# Nanobody loops on a lysine-lined helical surface: succinate-semialdehyde dehydrogenase, step by step

A tyrosine stands among lysines on the helical surface of this target, offering a binder an aromatic ring to pack on and positive charges to pair with. The target is succinate-semialdehyde dehydrogenase from Pseudomonadota; the chain used here may be only one domain of it. The binder is a nanobody, a single antibody domain with three binding loops: CDR1, CDR2 and CDR3. Structures and outcomes alike are computed, not measured: a model predicts each interface, and its scoring gives the change in binding.

Target sequence: MTNQALQDSELFNTGYLVNGEWRKLSATFDVLNPATGEVVAKVAKAGKKEAEEAIAAAAKAFPAWRAKTAKERSTILYKWFQLIIENKAWLGRLMTTEQGKPLKEAEGEVEYAASFIQWFAEQAKRANGEIIPPANPVHEF

Starting binder sequence: QVQLVESGGGLVQVGGSLRLSCVVSGSISSFYIMGWYRQAPGKRREMVADIMSNGLTDYAGSVKGRFTISRDNAKKTSYLQMNNVKPEDTGVYYCRLTSSSSYWGQGTQVTVSS

Computed backbone of the complex, before any changes:
């Protein structure tokens, strides 16, 4: 996949995300394809100020998130999981382009990352019971 | 290869009931979401119901209280019980499975007649 094909996606963004909005900075840094040496993108060079803005935005959003029911939060999370899986091929190619790792390994990392979101979405069923972590099985009566 | 086969579609009278089934074949993980989507002529495909491996369900507002999704994990099958159907329920119903990949069935036609 060429750099142009990656850049043509609606998922491609070189800014930073705060409060659901992509923002730009004049300060940028280059992301290179390690196999070709080509610049894949010039990405916003976010620093302490931008991190503080993101933290403040998250803190402001948290009361609304907390006030949702467990089922409502789970619904948002499982839809996010489905979107990641739908876009696995693109996300995997982005990783391969930026890091040089094999495409199948990159896709496996996308699946692994998505699996945490799915796991937490499923926790709603266990709000009043034990949760079985991967390493610590529990029994039912 | 993972394959999804829908069945149970057909003609149903307004106010009637119909049960759709979706059988999954192939090798899949133990954690997956099954769902039903539908598409009416000239409209976008829309979510109808989802069910997670732990039994958690979600429904489109237009079908809440009338449709019930369920699953049988041993048979790798999901069901959509459609009760009190309305003309707006007419469309092609697609089974969906999401695990490490997203899979779709070929669709089954449901037609609600007066």
């Amino acid at each position: 996949m060429t750099n142009q094909a990656l850049q043509d996606s609606e998922l491609f963004n070189t800014g930073y995300l705060v409060n659901g909005e992509w923002r730009k900075l004049s300060a940028t840094f280059d992301v290179l394809n390690p196999a070709t040496g080509e610049v894949v993108a010039k990405v916003a060079k976010a620093g302490k100020k931008e991190a503080e803005e993101a933290i403040a935005a998250a803190a402001k959003a948290f009361p609304a998130w907390r006030a949702k029911t467990a089922k409502e939060r789970s619904t948002i999370l499982y839809k996010w999981f489905q979107l990641i899986i739908e876009n696995k091929a693109w996300l995997g190619r982005l990783m391969t382009t930026e890091q040089g790792k094999p495409l199948k390994e990159a896709e496996g990392e996308v699946e692994y990352a998505a699996s945490f979101i799915q796991w937490f979405a499923e926790q709603a069923k266990r709000a009043n019971g034990e949760i079985i972590p991967p390493a610590n099985p529990v029994h039912e009566f | 290869q993972v394959q999804l086969v829908e069945s149970g579609g057909g003609l149903v009278q307004v106010g009637g009931s119909l049960r759709l089934s979706c059988v999954v074949s192939g090798s899949i993980s133990s954690f997956y979401i099954m769902g039903w989507y539908r598409q009416a002529p000239g409209k976008r495909r829309e979510m109808v119901a989802d069910i997670m491996s732990n039994g958690l369900t979600d429904y489109a507002g237009s079908v809440k209280g009338r449709f019930t999704i369920s699953r049988d994990n041993a048979k790798k099958t999901s069901y959509l019980q459609m009760n009190n159907v309305k003309p707006e329920d007419t469309g092609v119903y697609y089974c969906r499975l999401t695990s490490s990949s997203s899979y779709w069935g070929q669709g089954t036609q449901v037609t609600v007649s007066s």

Residues are numbered sequentially along each chain. The tyrosine is the target's Y78. In the starting design, the binder's I33 (CDR1) and M52 (CDR2) pack on it, and D58 (CDR2) pairs with the target's K79 beside it. In CDR3, T98 packs on the target's F81, Q82 and I85. Each step edits the best design so far, and edits are carried forward only if predicted binding improves.

## Step 1: G55Y/L56W

Q: In CDR2, the binder's G55 has only slight contact with the target's K125, and L56 packs on K71. How does the G55Y/L56W variant stack up against the starting design on binding?

A: Ahead of it, by prediction, so both edits are carried forward. W56 now packs on the target's A70, K71, S74, A124 and K125, while Y55 adds little contact. The broad aromatic side chain at 56 probably helps by covering more surface, though the edits are not tested apart.

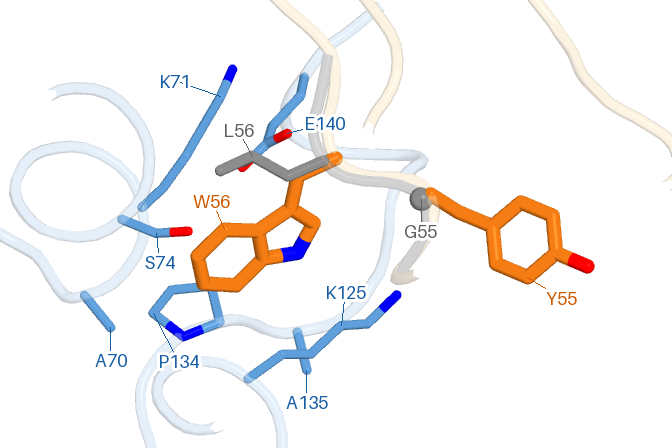
L56W and G55Y, with the old side chains gray, the new ones orange and target residues including A70, K71, S74 and K125 blue. These views use one predicted model apiece and draw its polar contacts as dashes; the text counts only contacts that most of the models share.

## Step 2: D58Q/S102A

Q: The binder's D58 (CDR2) packs on the target's T75 and forms a salt bridge with K79. S102 (CDR3) lies near I85 with little contact. Suppose D58Q/S102A were introduced. What would happen to binding?

A: It would probably weaken, and by a large margin; the best design so far stands. Q58 still packs on T75 but loses the salt bridge, and T98 loses its hydrogen bond to the target's Q82. A likely reason is that neutral glutamine cannot replace aspartate's charge beside a lysine.

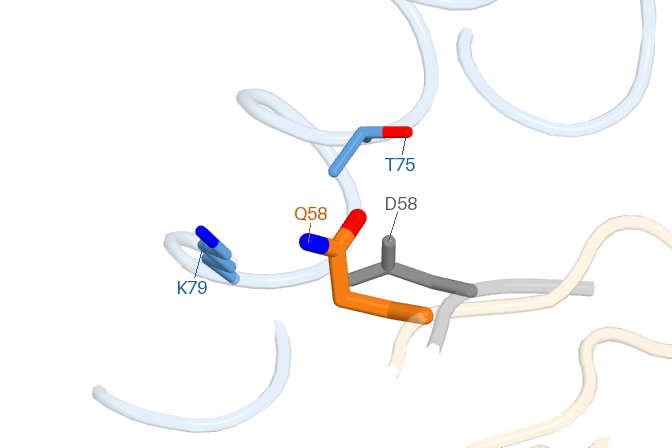
D58Q beside the target's T75 and K79.

## Step 3: Y32G/S101G

Q: The binder's Y32 (CDR1) makes slight contact with the target's Q118, and S101 (CDR3) hydrogen-bonds to K88. Is binding worse or better with Y32G/S101G?

A: Neither; it is predicted to stay about the same, and the edits are not kept. G101 loses the hydrogen bond and sits loosely near I85 and K88, while the binder's R96 gains packing on the target's Q82. Perhaps the lost contacts matter little, or the gain offsets them.

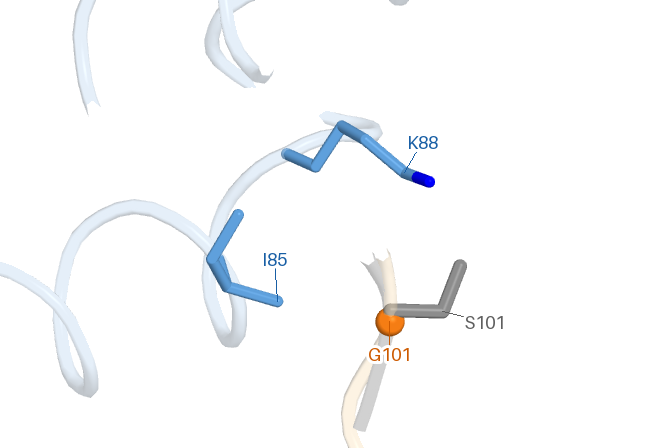
S101G near the target's I85 and K88.

## Step 4: N54S/T57L

Q: Two CDR2 residues change. The binder's N54 packs on the target's K125 and bonds to it through its backbone; T57 makes a backbone hydrogen bond to K71. Determine whether N54S/T57L retains, exceeds or falls short of the binding of the best design so far.

A: It falls far short in the prediction, and the best design so far stays. The model settles on no trustworthy placement, so there are no new contacts to read. Serine's smaller side chain may offer less at 54, but the pair leaves the blame open.

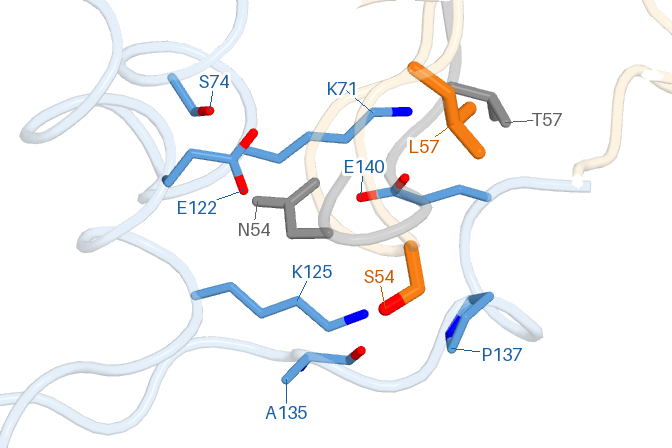
N54S and T57L, laid onto the earlier design's pose, near the target's K71, S74, E122 and K125.

## Step 5: M52W/N54D

Q: The binder's M52 packs on the target's T75 and Y78, and N54 contacts K125 as before. Both sit in CDR2. Is M52W/N54D worth making?

A: Probably not; binding is predicted to fall sharply, and neither edit is kept. W52 holds the same two contacts and D54 gains a salt bridge with K125. Yet S53 loses its hydrogen bond to the target's E122, and W56 loses packing on A70 and S74. The bulk of W52 may disturb its neighbors.

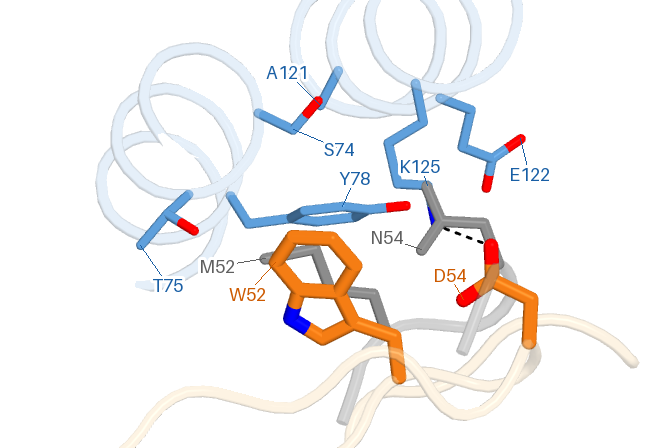
M52W and N54D near the target's T75, Y78, E122 and K125.

## Step 6: D58G/T98L

Q: The binder's D58 again offers its salt bridge to the target's K79. T98 (CDR3) packs on F81, Q82 and I85 and hydrogen-bonds to Q82. How does D58G/T98L stack up against the best design so far?

A: Far behind it, by prediction, so it is dropped. G58 has no steady contact with the target. L98 keeps all three packing contacts but loses the hydrogen bond, as expected of a purely nonpolar side chain. New bonds from S53 to Y78 and from R96 to Q82 do not make up the difference.

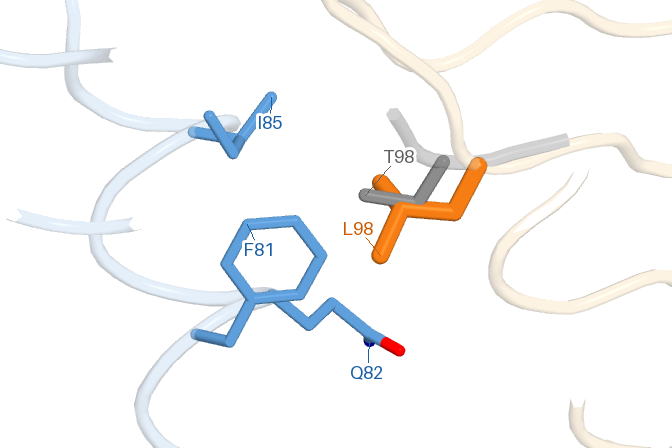
T98L among the target's F81, Q82 and I85.

## Step 7: D50E/S100K

Q: The binder's D50 (CDR2) only grazes the target's K79 and Q82. S100 (CDR3) makes a backbone hydrogen bond to K88 and packs on E111. Suppose D50E/S100K were introduced. What would happen to binding?

A: It would likely weaken greatly, so the best design so far remains. E50 actually gains a salt bridge with K79 and a hydrogen bond to Q82; K100 keeps the backbone bond but loses the packing on E111. These contacts do not explain so large a drop.

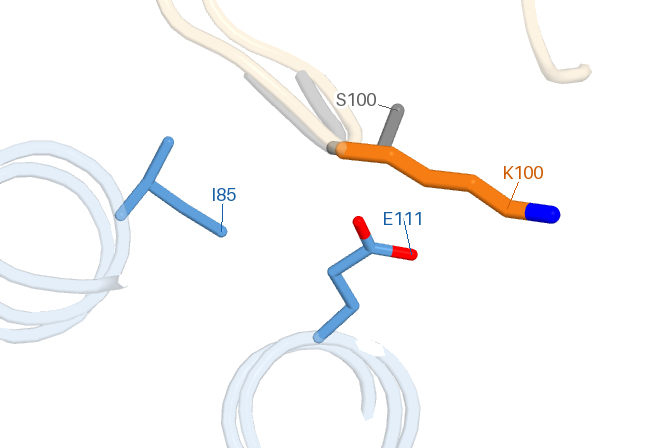
S100K near the target's I85 and E111.

## Step 8: Y32L/T98H

Q: The binder's Y32 lies lightly against the target's Q118, and T98 packs on F81, Q82 and I85 with a hydrogen bond to Q82. Is binding worse or better with Y32L/T98H?

A: Much worse, according to the model, and the edits are set aside. The predicted pose is too uncertain to yield contacts. Histidine is bulkier than threonine and may fit this patch poorly, but Y32L could share the cost.

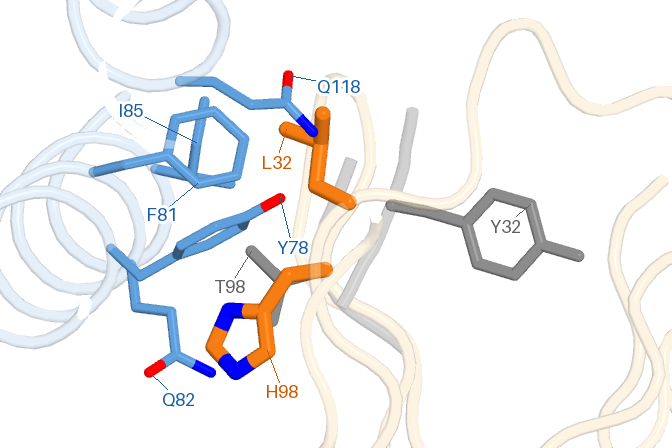
T98H and Y32L, laid onto the earlier design's pose, near the target's F81, Q82, I85 and Q118.

## Step 9: N54E/S99Y

Q: The binder's N54 holds the target's K125 through packing and a backbone hydrogen bond, while S99 (CDR3) has slight contact with F81 and I85. Determine whether N54E/S99Y retains, exceeds or falls short of the binding of the best design so far.

A: It falls well short, by prediction, and is not kept. No reliable placement emerges. Glutamate could in principle pair with K125, so charge alone seems not to be what position 54 needs; the larger Y99 is an equally possible culprit.

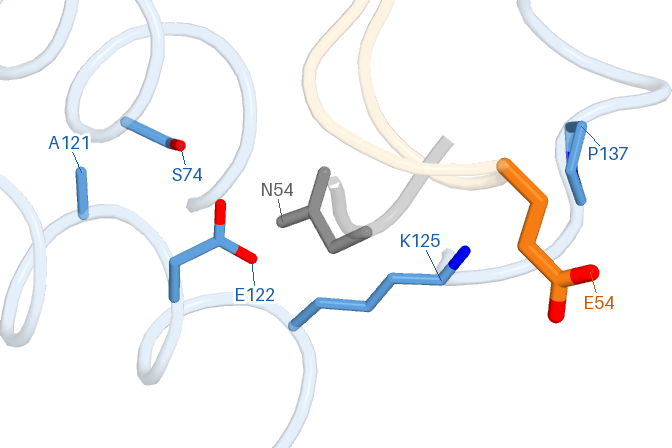
N54E, laid onto the earlier design's pose, near the target's S74, A121, E122 and K125.

## Step 10: Y32N/D58I

Q: The binder's Y32 touches the target's Q118 only slightly; D58 packs on T75 and forms its salt bridge with K79. Is Y32N/D58I worth making?

A: Probably not; a large loss of binding is predicted, and the best design so far is unchanged. The model gives no dependable contacts. Isoleucine has no charge to offer K79, which probably contributes.

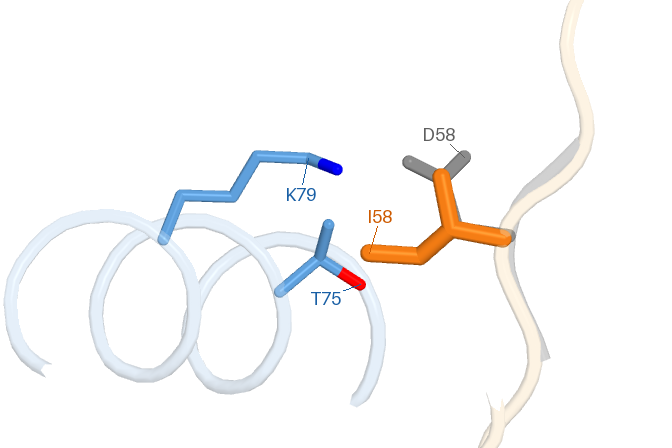
D58I, laid onto the earlier design's pose, beside the target's T75 and K79.

## Step 11: I33K/D58Y

Q: The binder's I33 (CDR1) packs on the target's Y78, F81 and Q82, and D58 pairs with K79. How does I33K/D58Y stack up against the best design so far?

A: Far behind it in the prediction, so neither edit is kept. Again the pose cannot be trusted for contacts. The pair puts a charge where a nonpolar side chain packed and removes one that met a lysine; either change may hurt.

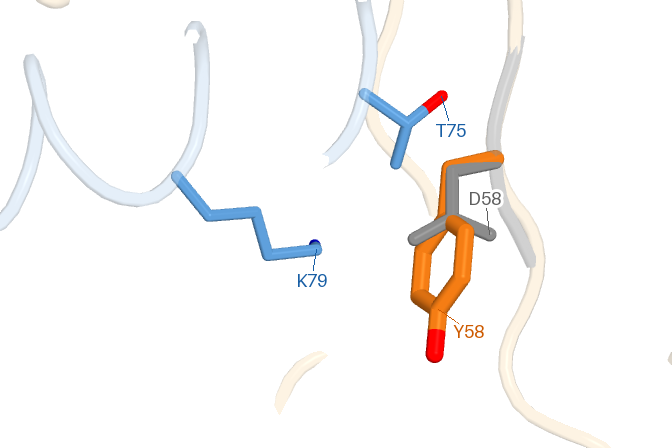
D58Y, laid onto the earlier design's pose, beside the target's T75 and K79.

## Step 12: S53Y/D58S

Q: Within CDR2, the binder's S53 hydrogen-bonds to the target's E122, and D58 packs on T75 and pairs with K79. Suppose S53Y/D58S were introduced. What would happen to binding?

A: It would probably weaken, though less drastically than in the previous step, and the edits are dropped. Y53 packs on E122 instead of bonding to it, and S58 has only loose contact with T75 and K79. Losing the charge at 58 is a likely cost.

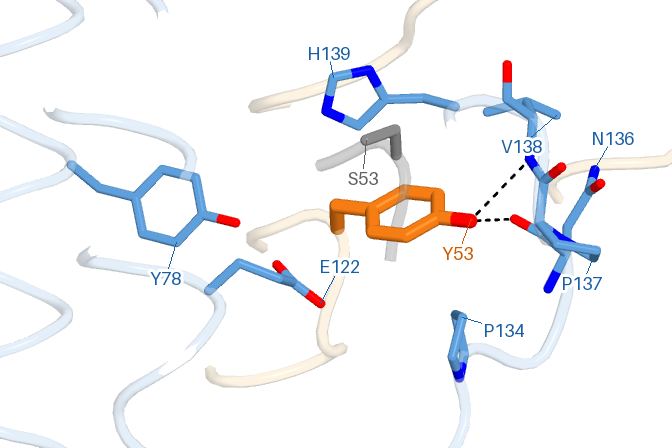
S53Y near target residues including Y78, E122 and P137.

## Step 13: M52F/S101G

Q: The binder's M52 packs on the target's T75 and Y78, and S101 hydrogen-bonds to K88. Is binding worse or better with M52F/S101G?

A: Better, by prediction; both edits are carried forward. F52 packs on T75, Y78 and K79. S53 gains a hydrogen bond to Y78, and N54 gains one to S74 plus a backbone bond to Y78. G101 gives up the K88 bond. An aromatic ring probably suits the tyrosine here, though S101G comes along with it.

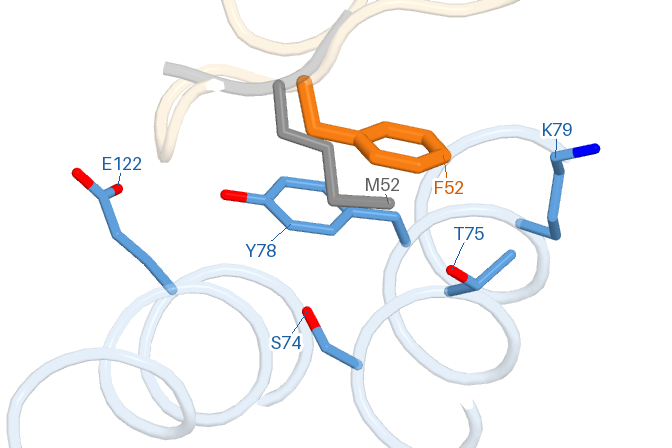
M52F near the target's S74, T75, Y78, K79 and E122.

## Step 14: F52H/T98I

Q: The binder's F52 packs on the target's T75, Y78 and K79; T98 packs on F81, Q82 and I85 and hydrogen-bonds to Q82. Determine whether F52H/T98I retains, exceeds or falls short of the binding of the best design so far.

A: It falls far short, the model predicts, and is rejected. H52 packs only on Y78. I98 keeps its packing but, being nonpolar, loses the bond to Q82. The binder's D50 also loses its salt bridge with K79.

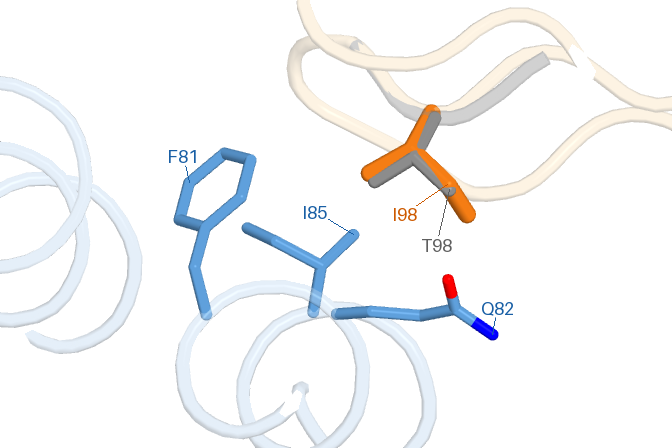
T98I among the target's F81, Q82 and I85.

## Step 15: N54H/G101I

Q: The binder's N54 now hydrogen-bonds to the target's S74 and the backbone of A121, makes backbone bonds to Y78 and K125, and packs on Y78, E122 and K125. G101 barely meets I85. Is N54H/G101I worth making?

A: Probably not; binding is predicted to drop steeply, and the best design so far holds. No confident contacts remain to compare. Histidine's larger ring may not fit where asparagine is so closely engaged, but G101I is also untested alone.

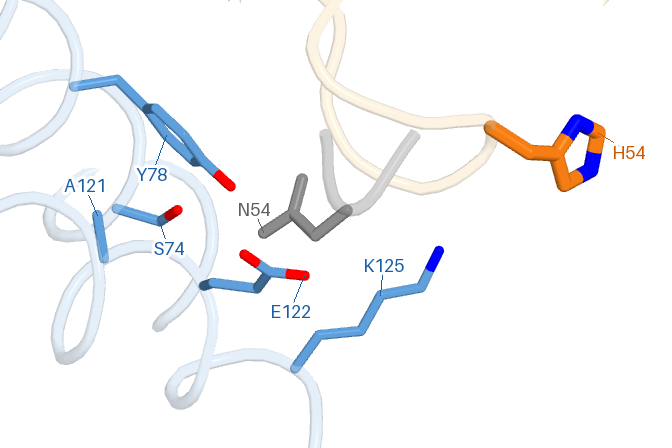
N54H, laid onto the earlier design's pose, near the target's S74, Y78, A121, E122 and K125.

## Step 16: D50S/T57E

Q: The binder's D50 forms a salt bridge with the target's K79, and T57 has slight contact with K71. Both lie in CDR2. How does D50S/T57E stack up against the best design so far?

A: Roughly level, by prediction, so it is not carried forward. S50 has no steady contact, while E57 makes a backbone hydrogen bond to K71. The salt bridge from 50 may be dispensable, or the change at 57 may compensate.

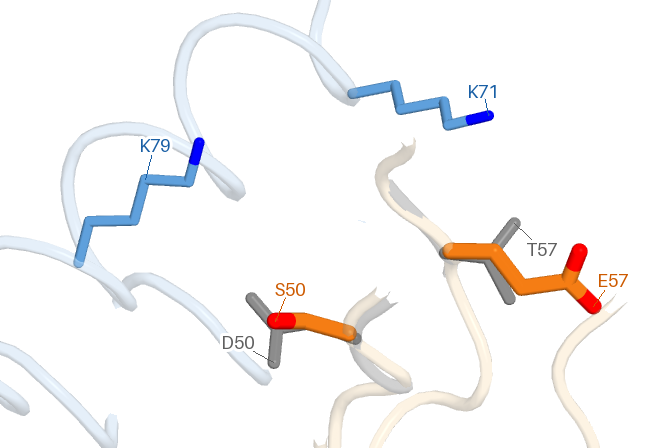
T57E and D50S near the target's K71 and K79.

## Step 17: D50E/S53Y

Q: The binder's D50 pairs with the target's K79, and S53 hydrogen-bonds to Y78 and E122. Suppose D50E/S53Y were introduced. What would happen to binding?

A: It would likely weaken, so the edits are not kept. E50 keeps the salt bridge and adds a hydrogen bond to Q82. Y53 packs on Y78 and E122 but loses both hydrogen bonds, and N54 no longer packs on E122. Tyrosine's bulk may crowd this spot.

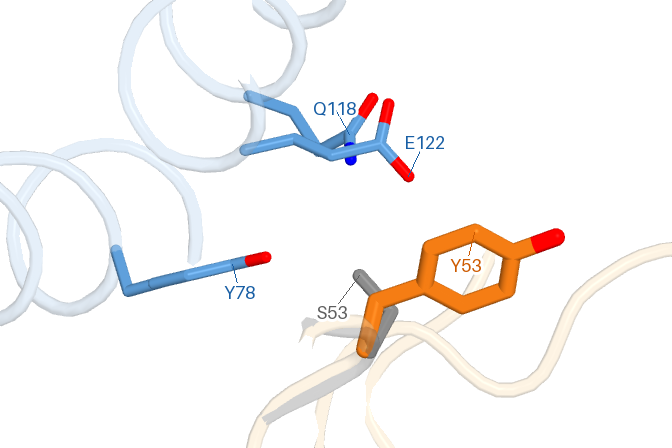
S53Y near the target's Y78, Q118 and E122.

## Step 18: F52M/W56G

Q: The binder's F52 packs on the target's T75, Y78 and K79, and W56 on A70, K71, S74, A124 and K125. Is binding worse or better with F52M/W56G?

A: Much worse, by prediction, and neither edit is kept. M52 packs only on Y78, G56 scarcely meets K125, and N54 loses its backbone bonds to Y78 and K125. Removing two aromatic side chains probably costs much of the packing surface.

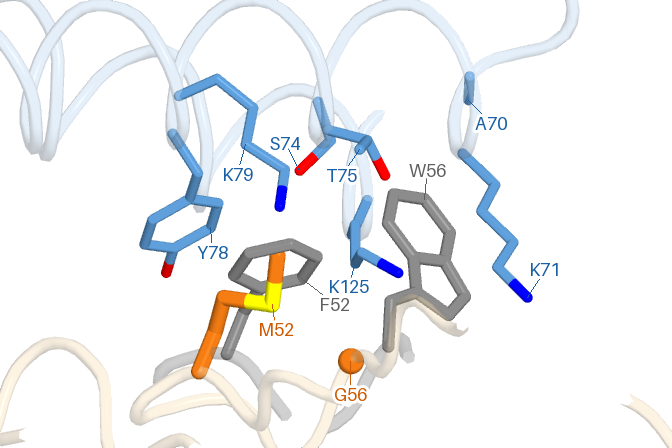
W56G and F52M near target residues including A70, K71, Y78 and K125.

## The final design

The best design overall is the one reached at step 13. It carries M52F, G55Y, L56W and S101G, and its binding is predicted to be far better than the starting design's.

Final binder sequence: QVQLVESGGGLVQVGGSLRLSCVVSGSISSFYIMGWYRQAPGKRREMVADIFSNYWTDYAGSVKGRFTISRDNAKKTSYLQMNNVKPEDTGVYYCRLTSSGSYWGQGTQVTVSS

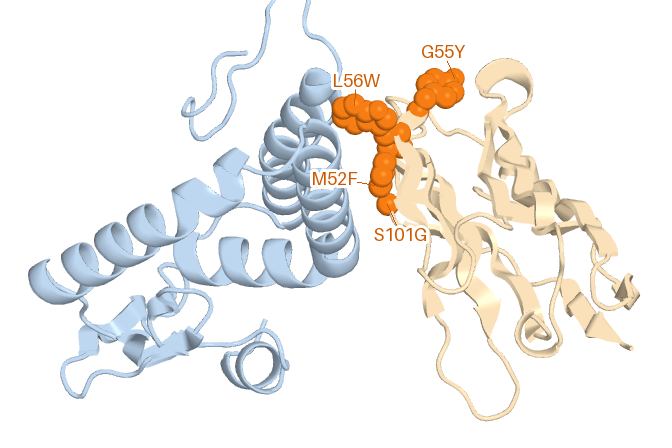
The whole final complex, target pale blue and binder pale orange, with side chains that differ from the start as orange spheres.

## What this target wants from a binder

The predictions favor a CDR2 that combines aromatic packing with one well-placed acid. At 56, tryptophan spreads over the target's A70, K71, S74, A124 and K125. At 52, phenylalanine on T75, Y78 and K79 looks best; tryptophan, histidine and methionine there all appear in weaker variants, each beside a second edit.

Aspartate at 58, facing K79, looks worth keeping: glutamine, glycine, isoleucine, tyrosine and serine all accompany predicted losses, though never alone. Position 50 seems more forgiving, since serine there, paired with T57E, leaves binding level. Glutamate at 50 adds contacts, yet both pairs containing it weaken.

Asparagine at 54 is favored over serine, aspartate, glutamate and histidine, so a negative charge near K125 is not enough. A small, polar serine at 53 is preferred to tyrosine. In CDR3, threonine at 98 both packs and hydrogen-bonds to Q82; leucine and isoleucine keep only the packing. R96, never edited, pairs with E86. In CDR1, a nonpolar residue at 33 suits Y78 and Q82, and lysine there is a poor bet.

What to avoid, then, is stripping charge from 58, crowding 53, or trading the aromatics at 52 and 56 for smaller side chains. Since every edit was tested in a pair, these remain computed tendencies, and single edits would be the natural way to sharpen them.